The target was a PIN domain-containing protein from Sphaerotilaceae, and the binder was a nanobody; residues are numbered sequentially along each chain.

Target sequence: MSRRSTSGAPERVVIDPALILRALLRSGGEALGLRRAWQQGVIRPLVSPDLASTLMCALAYPRLALPADQQQELLADFLPYAEVVKPLRGARIAKVAEHHRPLIELALQGGAKTLLCDDMVLLEWSANSRSKAARELCTVQAISSWFQVLPPSRRDMLL

Starting nanobody: QVQLVESGGGSVQAGGSLRLSCAASGSVSSLIDVGWFRQAPGKEREGVAALVIVIDTTYYADSVKGRFTVSLDNAKNTVYLQMNSLKPEDTALYYCAADPISPRPSPDLDDYSYWGQGTQVTVSA

Predicted complex (target, then binder):
Amino acid sequence: MSRRSTSGAPERVVIDPALILRALLRSGGEALGLRRAWQQGVIRPLVSPDLASTLMCALAYPRLALPADQQQELLADFLPYAEVVKPLRGARIAKVAEHHRPLIELALQGGAKTLLCDDMVLLEWSANSRSKAARELCTVQAISSWFQVLPPSRRDMLL
Amino acid sequence: QVQLVESGGGSVQAGGSLRLSCAASGSVSSLIDVGWFRQAPGKEREGVAALVIVIDTTYYADSVKGRFTVSLDNAKNTVYLQMNSLKPEDTALYYCAADPISPRPSPDLDDYSYWGQGTQVTVSA
């Protein structure tokens, strides 16, 4: 482990689409802090075609009432900062909810250090599972816990 | 596939309060929008309240504004409808409905992807 990797490299993260959408659409608090984190190179988000598609469809959700040009602007606020990973469907993962599998596969195959989500089912699976995938997976963390473990100066700069 | 289960219905006298709960299979943080609807006998189903979770914004029908509050408790994985100052005209079968963040084939503004079976609220004079 070299000092260069800890001193300069952005943290490689997979972010649950709910948190990405909050970061793009809300104007304060941890949502703004997360957006700043990828904008400033504190984190490098990993994205797959499935995750990008999920974001595009969600931004088109009718009750958000976003014109097409605003949807494009919001995507442009995230996707250029992300590294594209194209995960292959892997071996069976014990007891994982099927809709969580793509995020887990993205994190494993993309070499994420952290998977950020506020999904209690995924957080509990990660904490309790004895599967090979769970042991090999990065830290799965709620957004508030991730901010709490940042150095105080970094946390203050983002929040 | 999201399953929604309502609870908390019952009978109450006018002026009373009830709190309805909507439990989801899976995490409520994975939903983009949750709505509450009601249908009285002989009437069309009508929207009561909605929480667009991703933007943390609530909407209310004029008939319930100021009396009903929708909220989310992520720790309990539950969306609530707090109903205060209940009136006999609030008597209805109450439903929760939701759209997930995941892509869906045909989102319709007036129709949600998933619906609960309903819980009865009866308000006596």
């Amino acid at each position: 482990m070299s000092r260069r990797s800890t001193s300069g490299a952005p943290e490689r993260v997979v972010i649950d689409p709910a948190l990405i959408l909050r970061a793009l659409l809300r104007s304060g608090g941890e949502a703004l802090g997360l957006r700043r984190a990828w904008q400033q190179g504190v984190i490098r988000p990993l994205v797959s075609p499935d995750l990008a598609s999920t974001l595009m469809c969600a931004l088109a959700y009718p009750r958000l009432a976003l014109p097409a040009d605003q949807q494009q602007e919001l995507l442009a606020d995230f996707l250029p900062y992300a590294e594209v990973v194209k995960p292959l469907r892997g071996a069976r993962i014990a007891k994982v909810a099927e809709h969580h599998r793509p995020l887990i596969e993205l994190a494993l195959q993309g070499g994420a250090k952290t998977l950020l989500c506020d999904d209690m089912v995924l957080l509990e699976w990660s904490a309790n599972s004895r599967s090979k995938a769970a042991r090999e997976l990065c830290t799965v963390q709620a957004i508030s816990s991730w901010f709490q473990v940042l150095p105080p100066s970094r946390r203050d700069m983002l929040l | 596939q999201v399953q929604l289960v309502e609870s908390g219905g019952g009978s109450v006298q006018a002026g009373g309060s009830l709190r309805l709960s909507c439990a989801a299979s899976g995490s409520v943080s994975s939903l983009i929008d949750v709505g509450w609807f009601r249908q009285a006998p002989g009437k069309e189903r009508e929207g009561v309240a909605a929480l667009v979770i991703v933007i943390d914004t609530t909407y209310y029908a004029d008939s319930v504004k100021g009396r009903f509050t929708v909220s989310l408790d992520n720790a309990k994985n539950t969306v609530y409808l707090q109903m205060n100052s209940l009136k006999p005209e609030d008597t209805a079968l109450y439903y929760c409905a939701a759209d997930p963040i995941s892509p869906r084939p045909s989102p319709d503004l007036d129709d949600y992807s998933y619906w609960g079976q309903g819980t009865q609220v009866t308000v006596s004079a």

All structures and outcomes below were computed, not measured, and the predicted effects on binding may be mistaken.

## Leu109Pro

The first mutant replaced Leu109, in the binder's third binding loop (CDR3), with proline, and it underperformed the starting design in silico by a wide margin. Leu109 had rested against the target's Pro62 and Arg63, and its backbone had hydrogen-bonded to Arg63. With proline, the model could not place the binder reliably, so no new contacts can be described. A likely reason is that proline's rigid ring suits this stretch of loop poorly. Leu109 was retained.

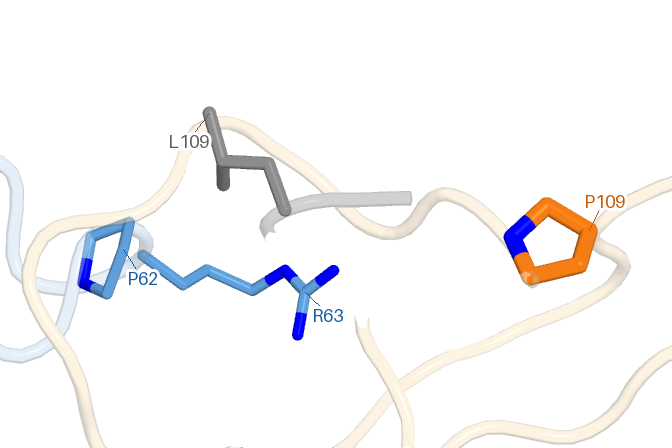
Leu109Pro laid onto the earlier design's pose, with the old side chain in gray, the new one in orange, and the target's Pro62 and Arg63 in blue. These views use one predicted model apiece and draw its polar contacts as dashes; the discussion ignores those that don't recur across predictions.

## Ser27Asp

Ser27, in the first loop (CDR1), was changed to aspartate, and the mutant was inferior by the score to the starting design, which remained the best design so far. The serine had sat against the target's Asp119. The new aspartate lay against His99 instead, but still close to Asp119. Two negative charges near each other probably repel, and this may have outweighed a new contact between the binder's Pro107 and the target's Pro62.

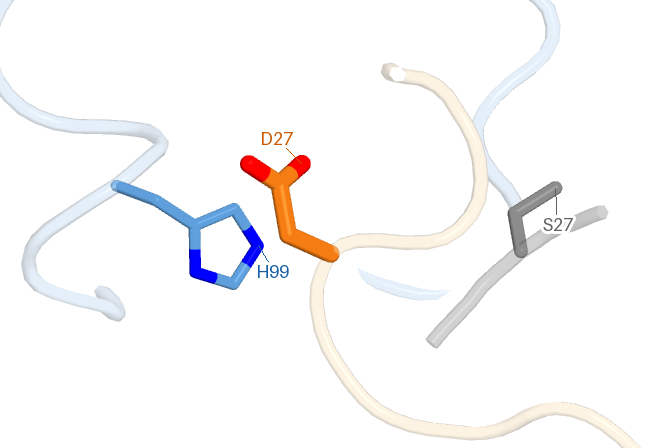
Ser27Asp near the target's His99, with the old binder laid onto the new pose.

## Val54Asp

In this mutant, Val54 in the second loop (CDR2) became aspartate, and the modelled interface deteriorated severely. The valine had packed against the target's Leu21 and Leu25, while its backbone hydrogen-bonded to Arg26. The aspartate touched Ala18, its backbone bonded to Arg22, and the whole binder shifted. Leu31 and Ala50 found new contacts on Ala18 and Arg63, and the backbone of Val28 bonded to His99, but Ser27 lost Asp119 and Ile32 lost both Ala58 and Tyr61. A charged side chain is a poor replacement for a greasy one beside two leucines, which may be why the pose moved. Val54 stayed.

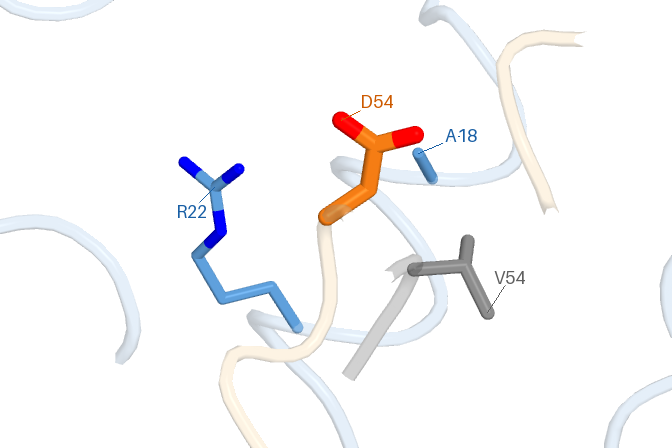
Val54Asp with the target's Ala18 and Arg22, the old binder laid onto the new pose.

## Ile32Val/Ile53Phe

Two changes were made together here, Ile32Val in CDR1 and Ile53Phe in CDR2, and the double mutant came out far behind the best design so far in the prediction. Ile32 had packed on the target's Ala58 and Tyr61; the smaller valine kept only Tyr61. At position 53 the backbone hydrogen bond to Arg26 survived, and the phenylalanine also packed on Arg22 and Arg26. The binder shifted, however, and Val54 lost its own backbone bond to Arg26, while Ser27 lost Asp119. The bulk of phenylalanine may have forced the movement, but the two changes cannot be separated. Neither was kept.

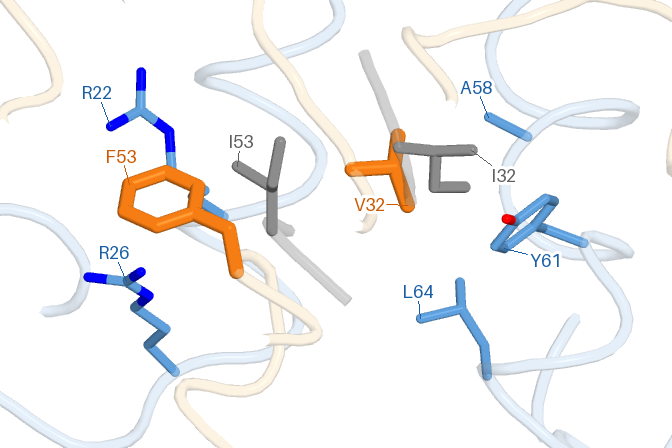
Ile32Val/Ile53Phe with the target's Arg22, Arg26, Ala58, Tyr61 and Leu64.

## Tyr112Glu

Tyr112, in CDR3, was replaced by glutamate, and the mutant was predicted to bind about as well as the best design so far. The tyrosine's hydrogen bond to the target's Arg63 gave way to a salt bridge with the same residue. Pro107 gained contacts with Tyr61 and Pro62, whereas Asp33 no longer packed on Arg63 and Leu109 lost its backbone bond there. The opposite charges of glutamate and arginine suit each other, but that gain was probably offset by the losses nearby. The tyrosine was left in place.

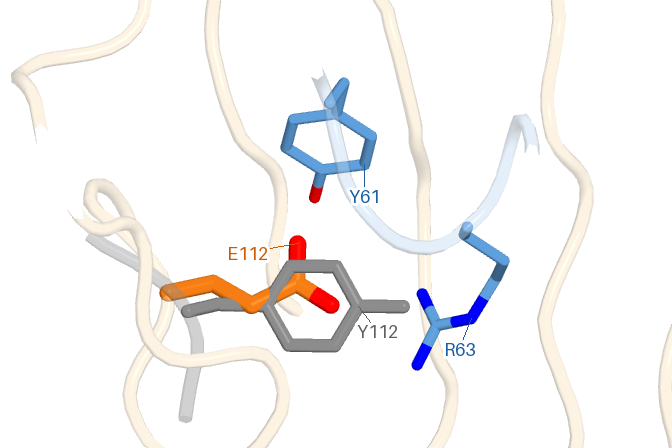
Tyr112Glu with the target's Tyr61 and Arg63.

## Ser27Asn

Position 27 was changed again, this time to asparagine, and the mutant was predicted to weaken binding relative to the best design so far. The asparagine left Asp119, which serine had touched, and instead packed on and hydrogen-bonded to the target's His99. Ser29 made up for some of this by bonding to Asp119. Elsewhere, Ile32 lost Ala58, Asp33 lost its packing on Arg63, and Leu109 lost its backbone bond to Arg63. The larger polar side chain found a partner of its own, but seemingly at the expense of the rest of the interface. Ser27 was retained.

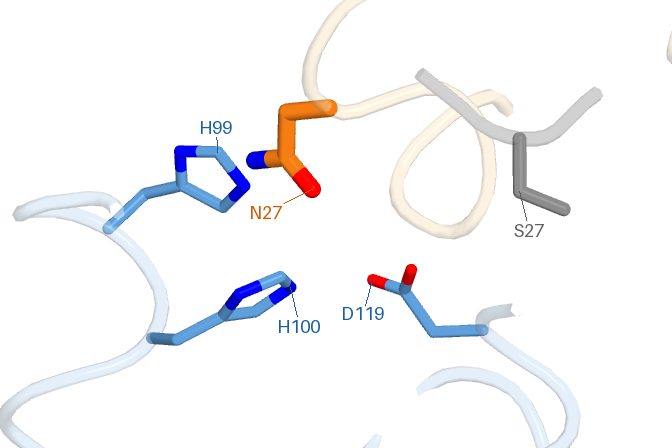
Ser27Asn with the target's His99, His100 and Asp119, the old binder laid onto the new pose.

## Ile32Gly

Ile32 in CDR1 was cut back to glycine, and this mutant was much inferior by the score. The isoleucine had filled the space against the target's Ala58 and Tyr61. Glycine has no side chain to offer there, and the model no longer settled on a trustworthy arrangement of the two proteins. Loss of that hydrophobic contact is the simplest explanation. The best design so far was unchanged.

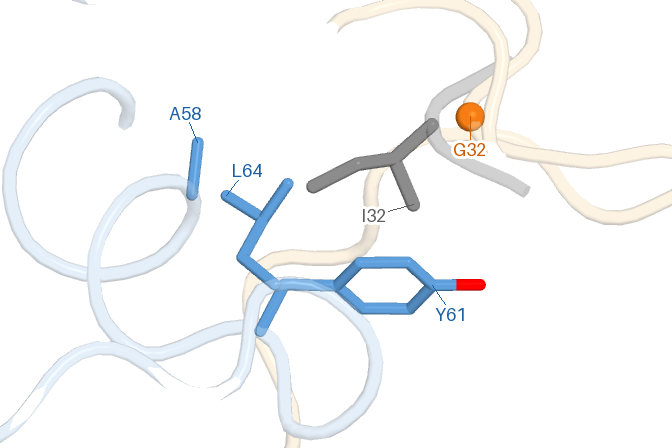
Ile32Gly with the target's Ala58, Tyr61 and Leu64.

## Asp56Thr/Ile101Arg

This mutant combined Asp56Thr in CDR2 with Ile101Arg in CDR3, and it fell far short of the best design so far in silico. Asp56 had made only marginal contact with the target's Arg26, whereas Ile101 had packed on Ala18 and Leu21. The model gave no dependable placement for the double mutant. Putting a charged arginine against a hydrophobic patch is a plausible cause, though the pair was never split to test it. Both original residues were kept.

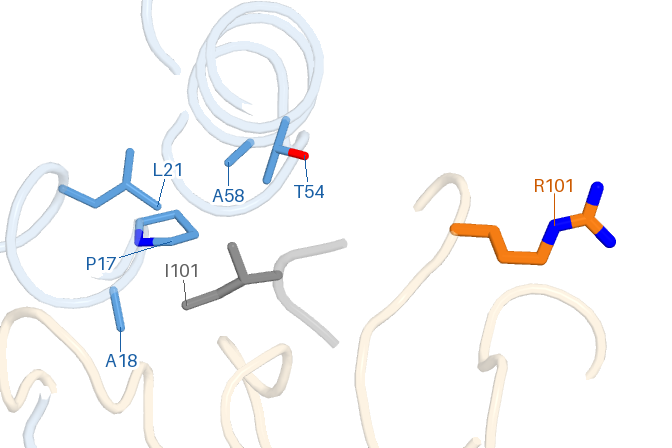
Ile101Arg laid onto the earlier design's pose, with the target's Pro17, Ala18, Leu21, Thr54 and Ala58.

## Tyr112Phe

Tyr112 was changed to phenylalanine, and the mutant outperformed the best design so far in silico. The change removes only a hydroxyl group, and with it went the hydrogen bond to the target's Arg63. Phenylalanine merely grazed Tyr61 and Arg63, while Pro103 moved its contact from Cys57 to Tyr61. These contacts do not readily account for the gain; perhaps the less polar ring simply fits this edge of the interface well enough without the bond. Tyr112Phe was carried forward, and the mutants that follow were built on it.

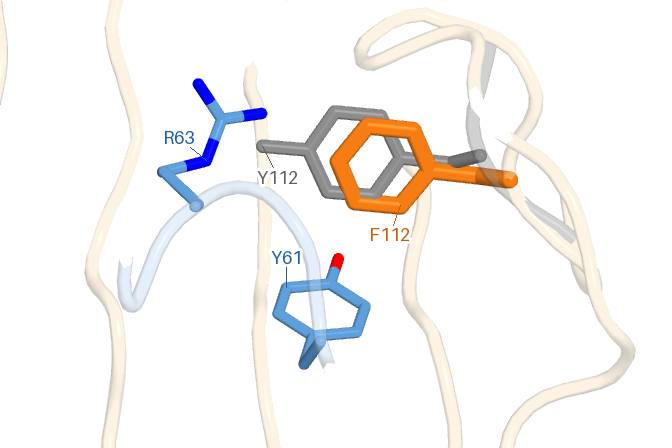
Tyr112Phe with the target's Tyr61 and Arg63.

## Asp33Glu

Asp33, in CDR1, was lengthened to glutamate, and the score hardly moved from that of the best design so far. Aspartate had made a salt bridge with the target's Arg63, a hydrogen bond to Tyr61, and packing contacts with both. Glutamate reproduced all of them, as might be expected from a side chain with the same charge. Ser29 did lose a hydrogen bond to the backbone of Asp119, and Leu109 lost both its packing on Pro62 and its backbone bond to Arg63. Aspartate remained.

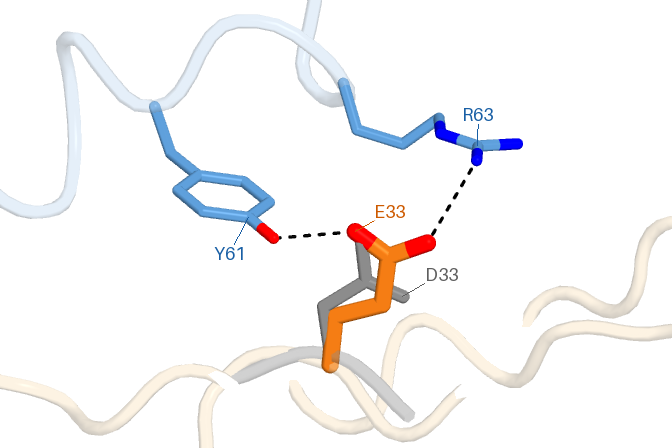
Asp33Glu with the target's Tyr61 and Arg63.

## Ser29Ile/Val54Ser

Here Ser29Ile in CDR1 was joined with Val54Ser in CDR2, and the modelled interface deteriorated badly. Ser29 had packed on the target's Asp118, and its side chain had hydrogen-bonded to the backbone of Asp119. Val54 had packed on Leu21, with its backbone bonded to Arg26. No reliable pose emerged for the mutant. The changes put a greasy residue where a polar one had bonded and a polar one where a greasy one had packed, so either could be at fault. Neither was adopted.

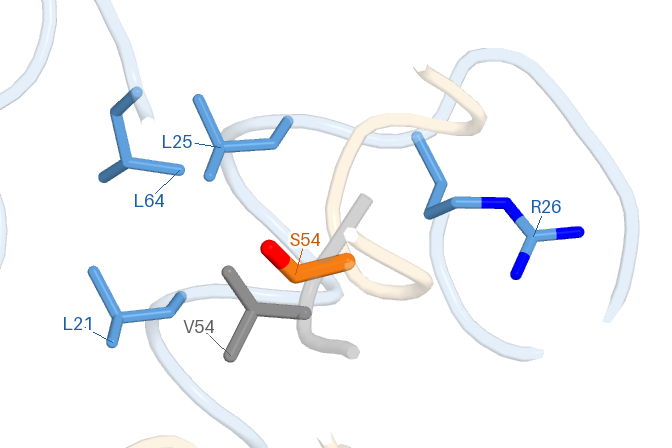
Val54Ser with the target's Leu21, Leu25, Arg26 and Leu64.

## Ser102Thr

Ser102, in CDR3, was changed to threonine, and the mutant ran level with the best design so far in the prediction. The serine had only brushed the target's Thr54, and the threonine made no lasting contact at all. Around it, Val54 gained Arg22, Pro103 moved from Tyr61 back to Cys57, and Ser29 lost its bond to the backbone of Asp119. A small change between two similar polar residues, at a position with little contact, would be expected to matter little. Serine was kept.

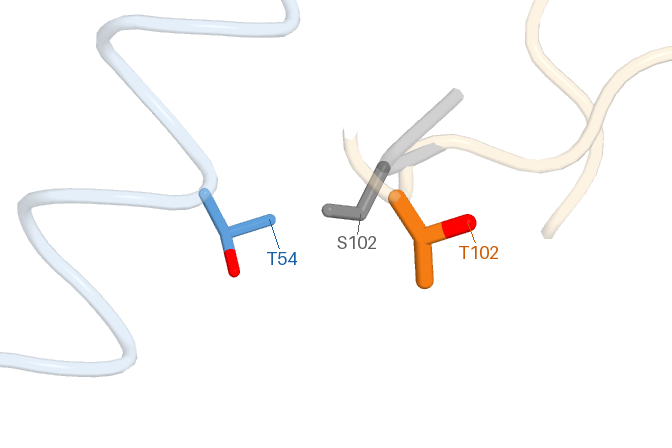
Ser102Thr with the target's Thr54.

## Val52Gln/Ile53Gln

Two neighbouring residues in CDR2 both became glutamine, and the double mutant was predicted to weaken binding greatly. Val52 had packed on the target's Arg63, and the backbone of Ile53 had bonded to Arg26. Neither glutamine kept a steady contact, and the binder shifted. Ser30 lost its hydrogen bond to Asp119, Asp33 its bond to Tyr61, and Tyr59 its packing on Arg63; a new contact between Val54 and Leu64 did not make up for this. Longer polar side chains seem ill-suited here, but the share of each is unknown. The best design so far stood.

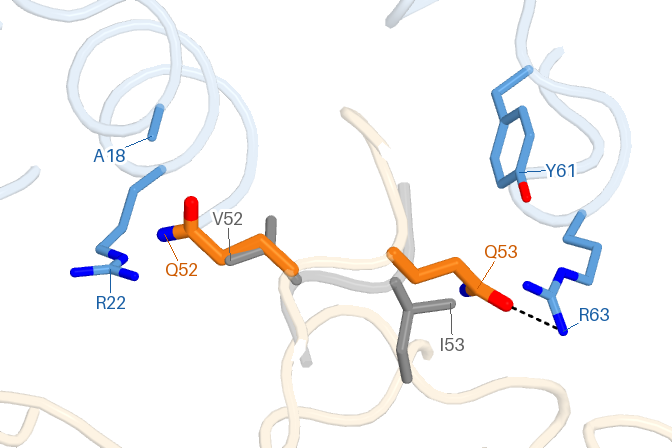
Val52Gln/Ile53Gln with the target's Ala18, Arg22, Tyr61 and Arg63, the old binder laid onto the new pose.

## Asp33Tyr

Asp33 was changed once more, now to tyrosine, and the mutant came out behind the best design so far in the prediction. Tyrosine still packed on the target's Tyr61 and Arg63, but the hydrogen bond to Tyr61 and the salt bridge with Arg63 were gone. Phe112 gained a firmer contact with Arg63, while Val52 lost its own, and Ser29 and Ser30 lost their hydrogen bonds at Asp119. The aromatic ring carries no negative charge to pair with the arginine, which probably explains much of the drop. Asp33 was retained.

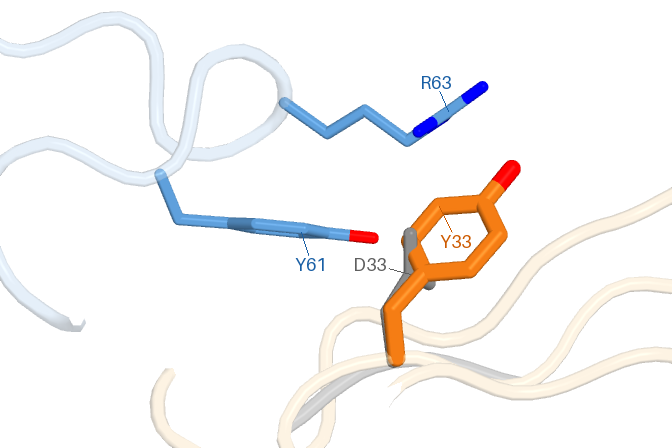
Asp33Tyr with the target's Tyr61 and Arg63.

## Ile55Thr/Ser106Val

This mutant paired Ile55Thr in CDR2 with Ser106Val in CDR3, and it was superior by the score to the best design so far. Ile55 had packed on the target's Leu25 and Leu64; threonine held on to Leu25 alone. Ser106 had scarcely met Pro62, whereas valine packed on both Tyr61 and Pro62. Pro103 lost Tyr61, and Leu109 lost its backbone bond to Arg63. The added hydrophobic contact from valine may have helped, but the two changes were not tested apart. Both were carried forward, alongside Phe112.

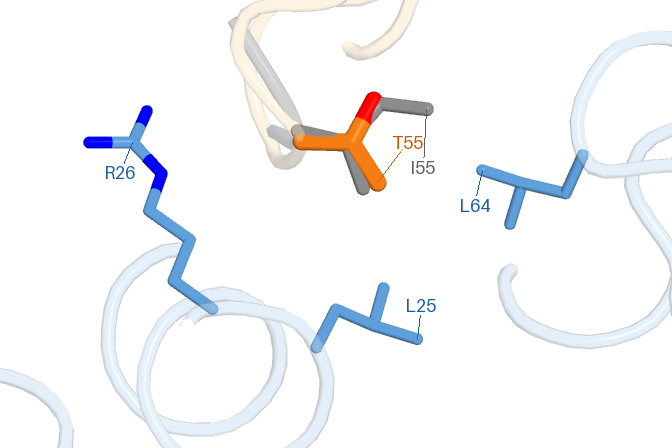
Ile55Thr with the target's Leu25, Arg26 and Leu64.

## Gly26Asn/Phe112Tyr

Gly26Asn in CDR1 was combined with Phe112Tyr, which restored the original tyrosine, and the mutant was predicted to be on a par with the best design so far. Gly26 had barely met the target's Val121, while asparagine packed on His99. Tyr112 regained its hydrogen bond to Arg63, and Asn74 gained one to the backbone of Asp118. Against this, Ser27 lost its bond to the backbone of Met120, and Ser29 lost its bonds to the backbones of Asp118 and Asp119. Polar contacts gained and lost may roughly have cancelled. Gly26 and Phe112 stayed.

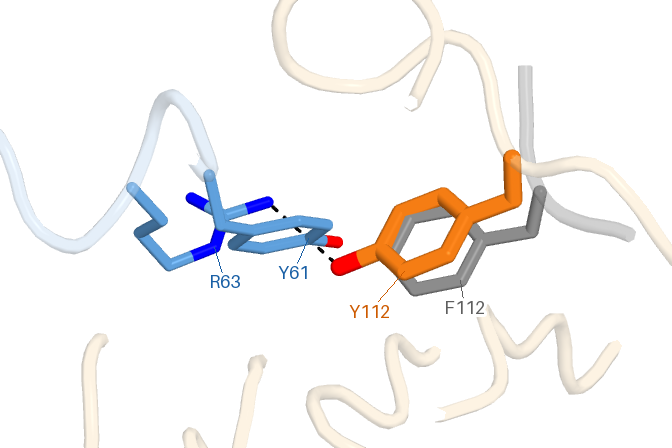
Phe112Tyr with the target's Tyr61 and Arg63.

## Thr55Asn/Ser102Ile

Thr55Asn in CDR2 and Ser102Ile in CDR3 were introduced together, and the mutant underperformed the best design so far in silico. Asparagine kept the contact with the target's Leu25 and added Leu64. Isoleucine packed on His99, where serine had only skimmed Thr54 and Cys57, and Val52 and Val54 also reached Leu64. The contacts therefore grew, and they do not explain the poorer result. Neither change was kept.

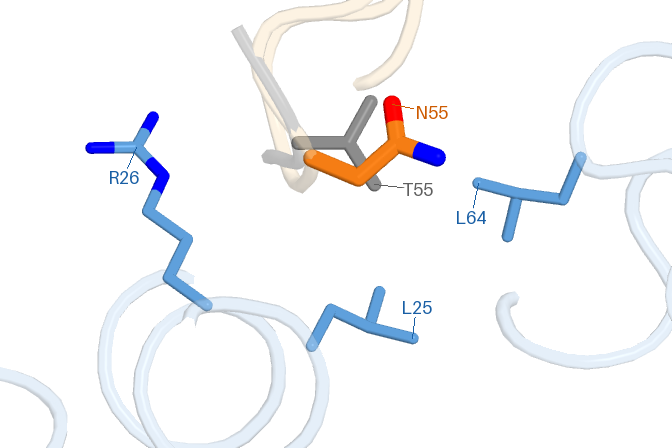
Thr55Asn with the target's Leu25, Arg26 and Leu64.

## The final design and what the target favors

The best design overall was the starting nanobody with Ile55Thr, Ser106Val and Tyr112Phe, and it was predicted to bind better than the start.

Final design: QVQLVESGGGSVQAGGSLRLSCAASGSVSSLIDVGWFRQAPGKEREGVAALVIVTDTTYYADSVKGRFTVSLDNAKNTVYLQMNSLKPEDTALYYCAADPISPRPVPDLDDFSYWGQGTQVTVSA

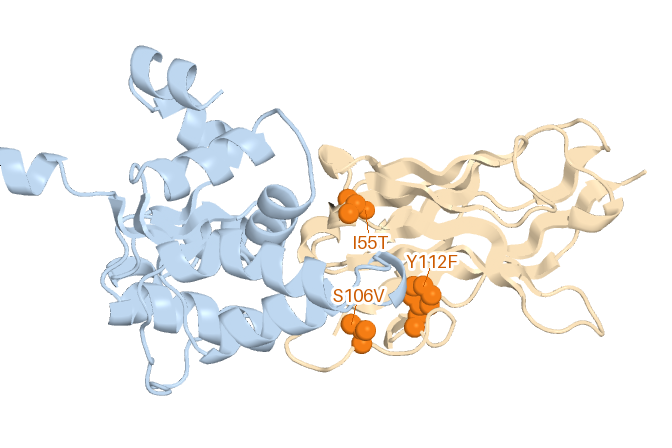
The whole final complex, with the target in pale blue, the binder in pale orange, and the side chains that differ from the start as orange spheres.

The predictions favor a binder that sets small hydrophobic side chains against the target's helices and a negative charge against Arg63. At position 54, valine suits Leu21 and Leu25; aspartate there was strongly disfavored, and serine failed in company with another change. Isoleucine at 32 fills the space by Ala58 and Tyr61, and glycine cannot replace it. Isoleucine at 101 meets Pro17, Ala18 and Leu21, where arginine is best avoided, although it was tried only alongside a second change. Glutamines at 52 and 53 together were also poorly tolerated.

Position 33 calls for an acid: aspartate and glutamate scored alike, and tyrosine lost ground. Near Asp119, serine at 27 was preferred to both aspartate and asparagine, so added negative charge is best avoided there, and a larger polar side chain offers no evident benefit. Leucine at 109 should not give way to proline.

Other positions leave more freedom. At 112, phenylalanine scored above tyrosine in the original background, yet restoring tyrosine later, together with another change, cost nothing clear, and glutamate matched tyrosine. Threonine at 55 and valine at 106 improved the prediction only as a pair, so their separate worth remains open. Finally, extra contacts alone were no guarantee of a better score, as asparagine at 27 and the last mutant both showed.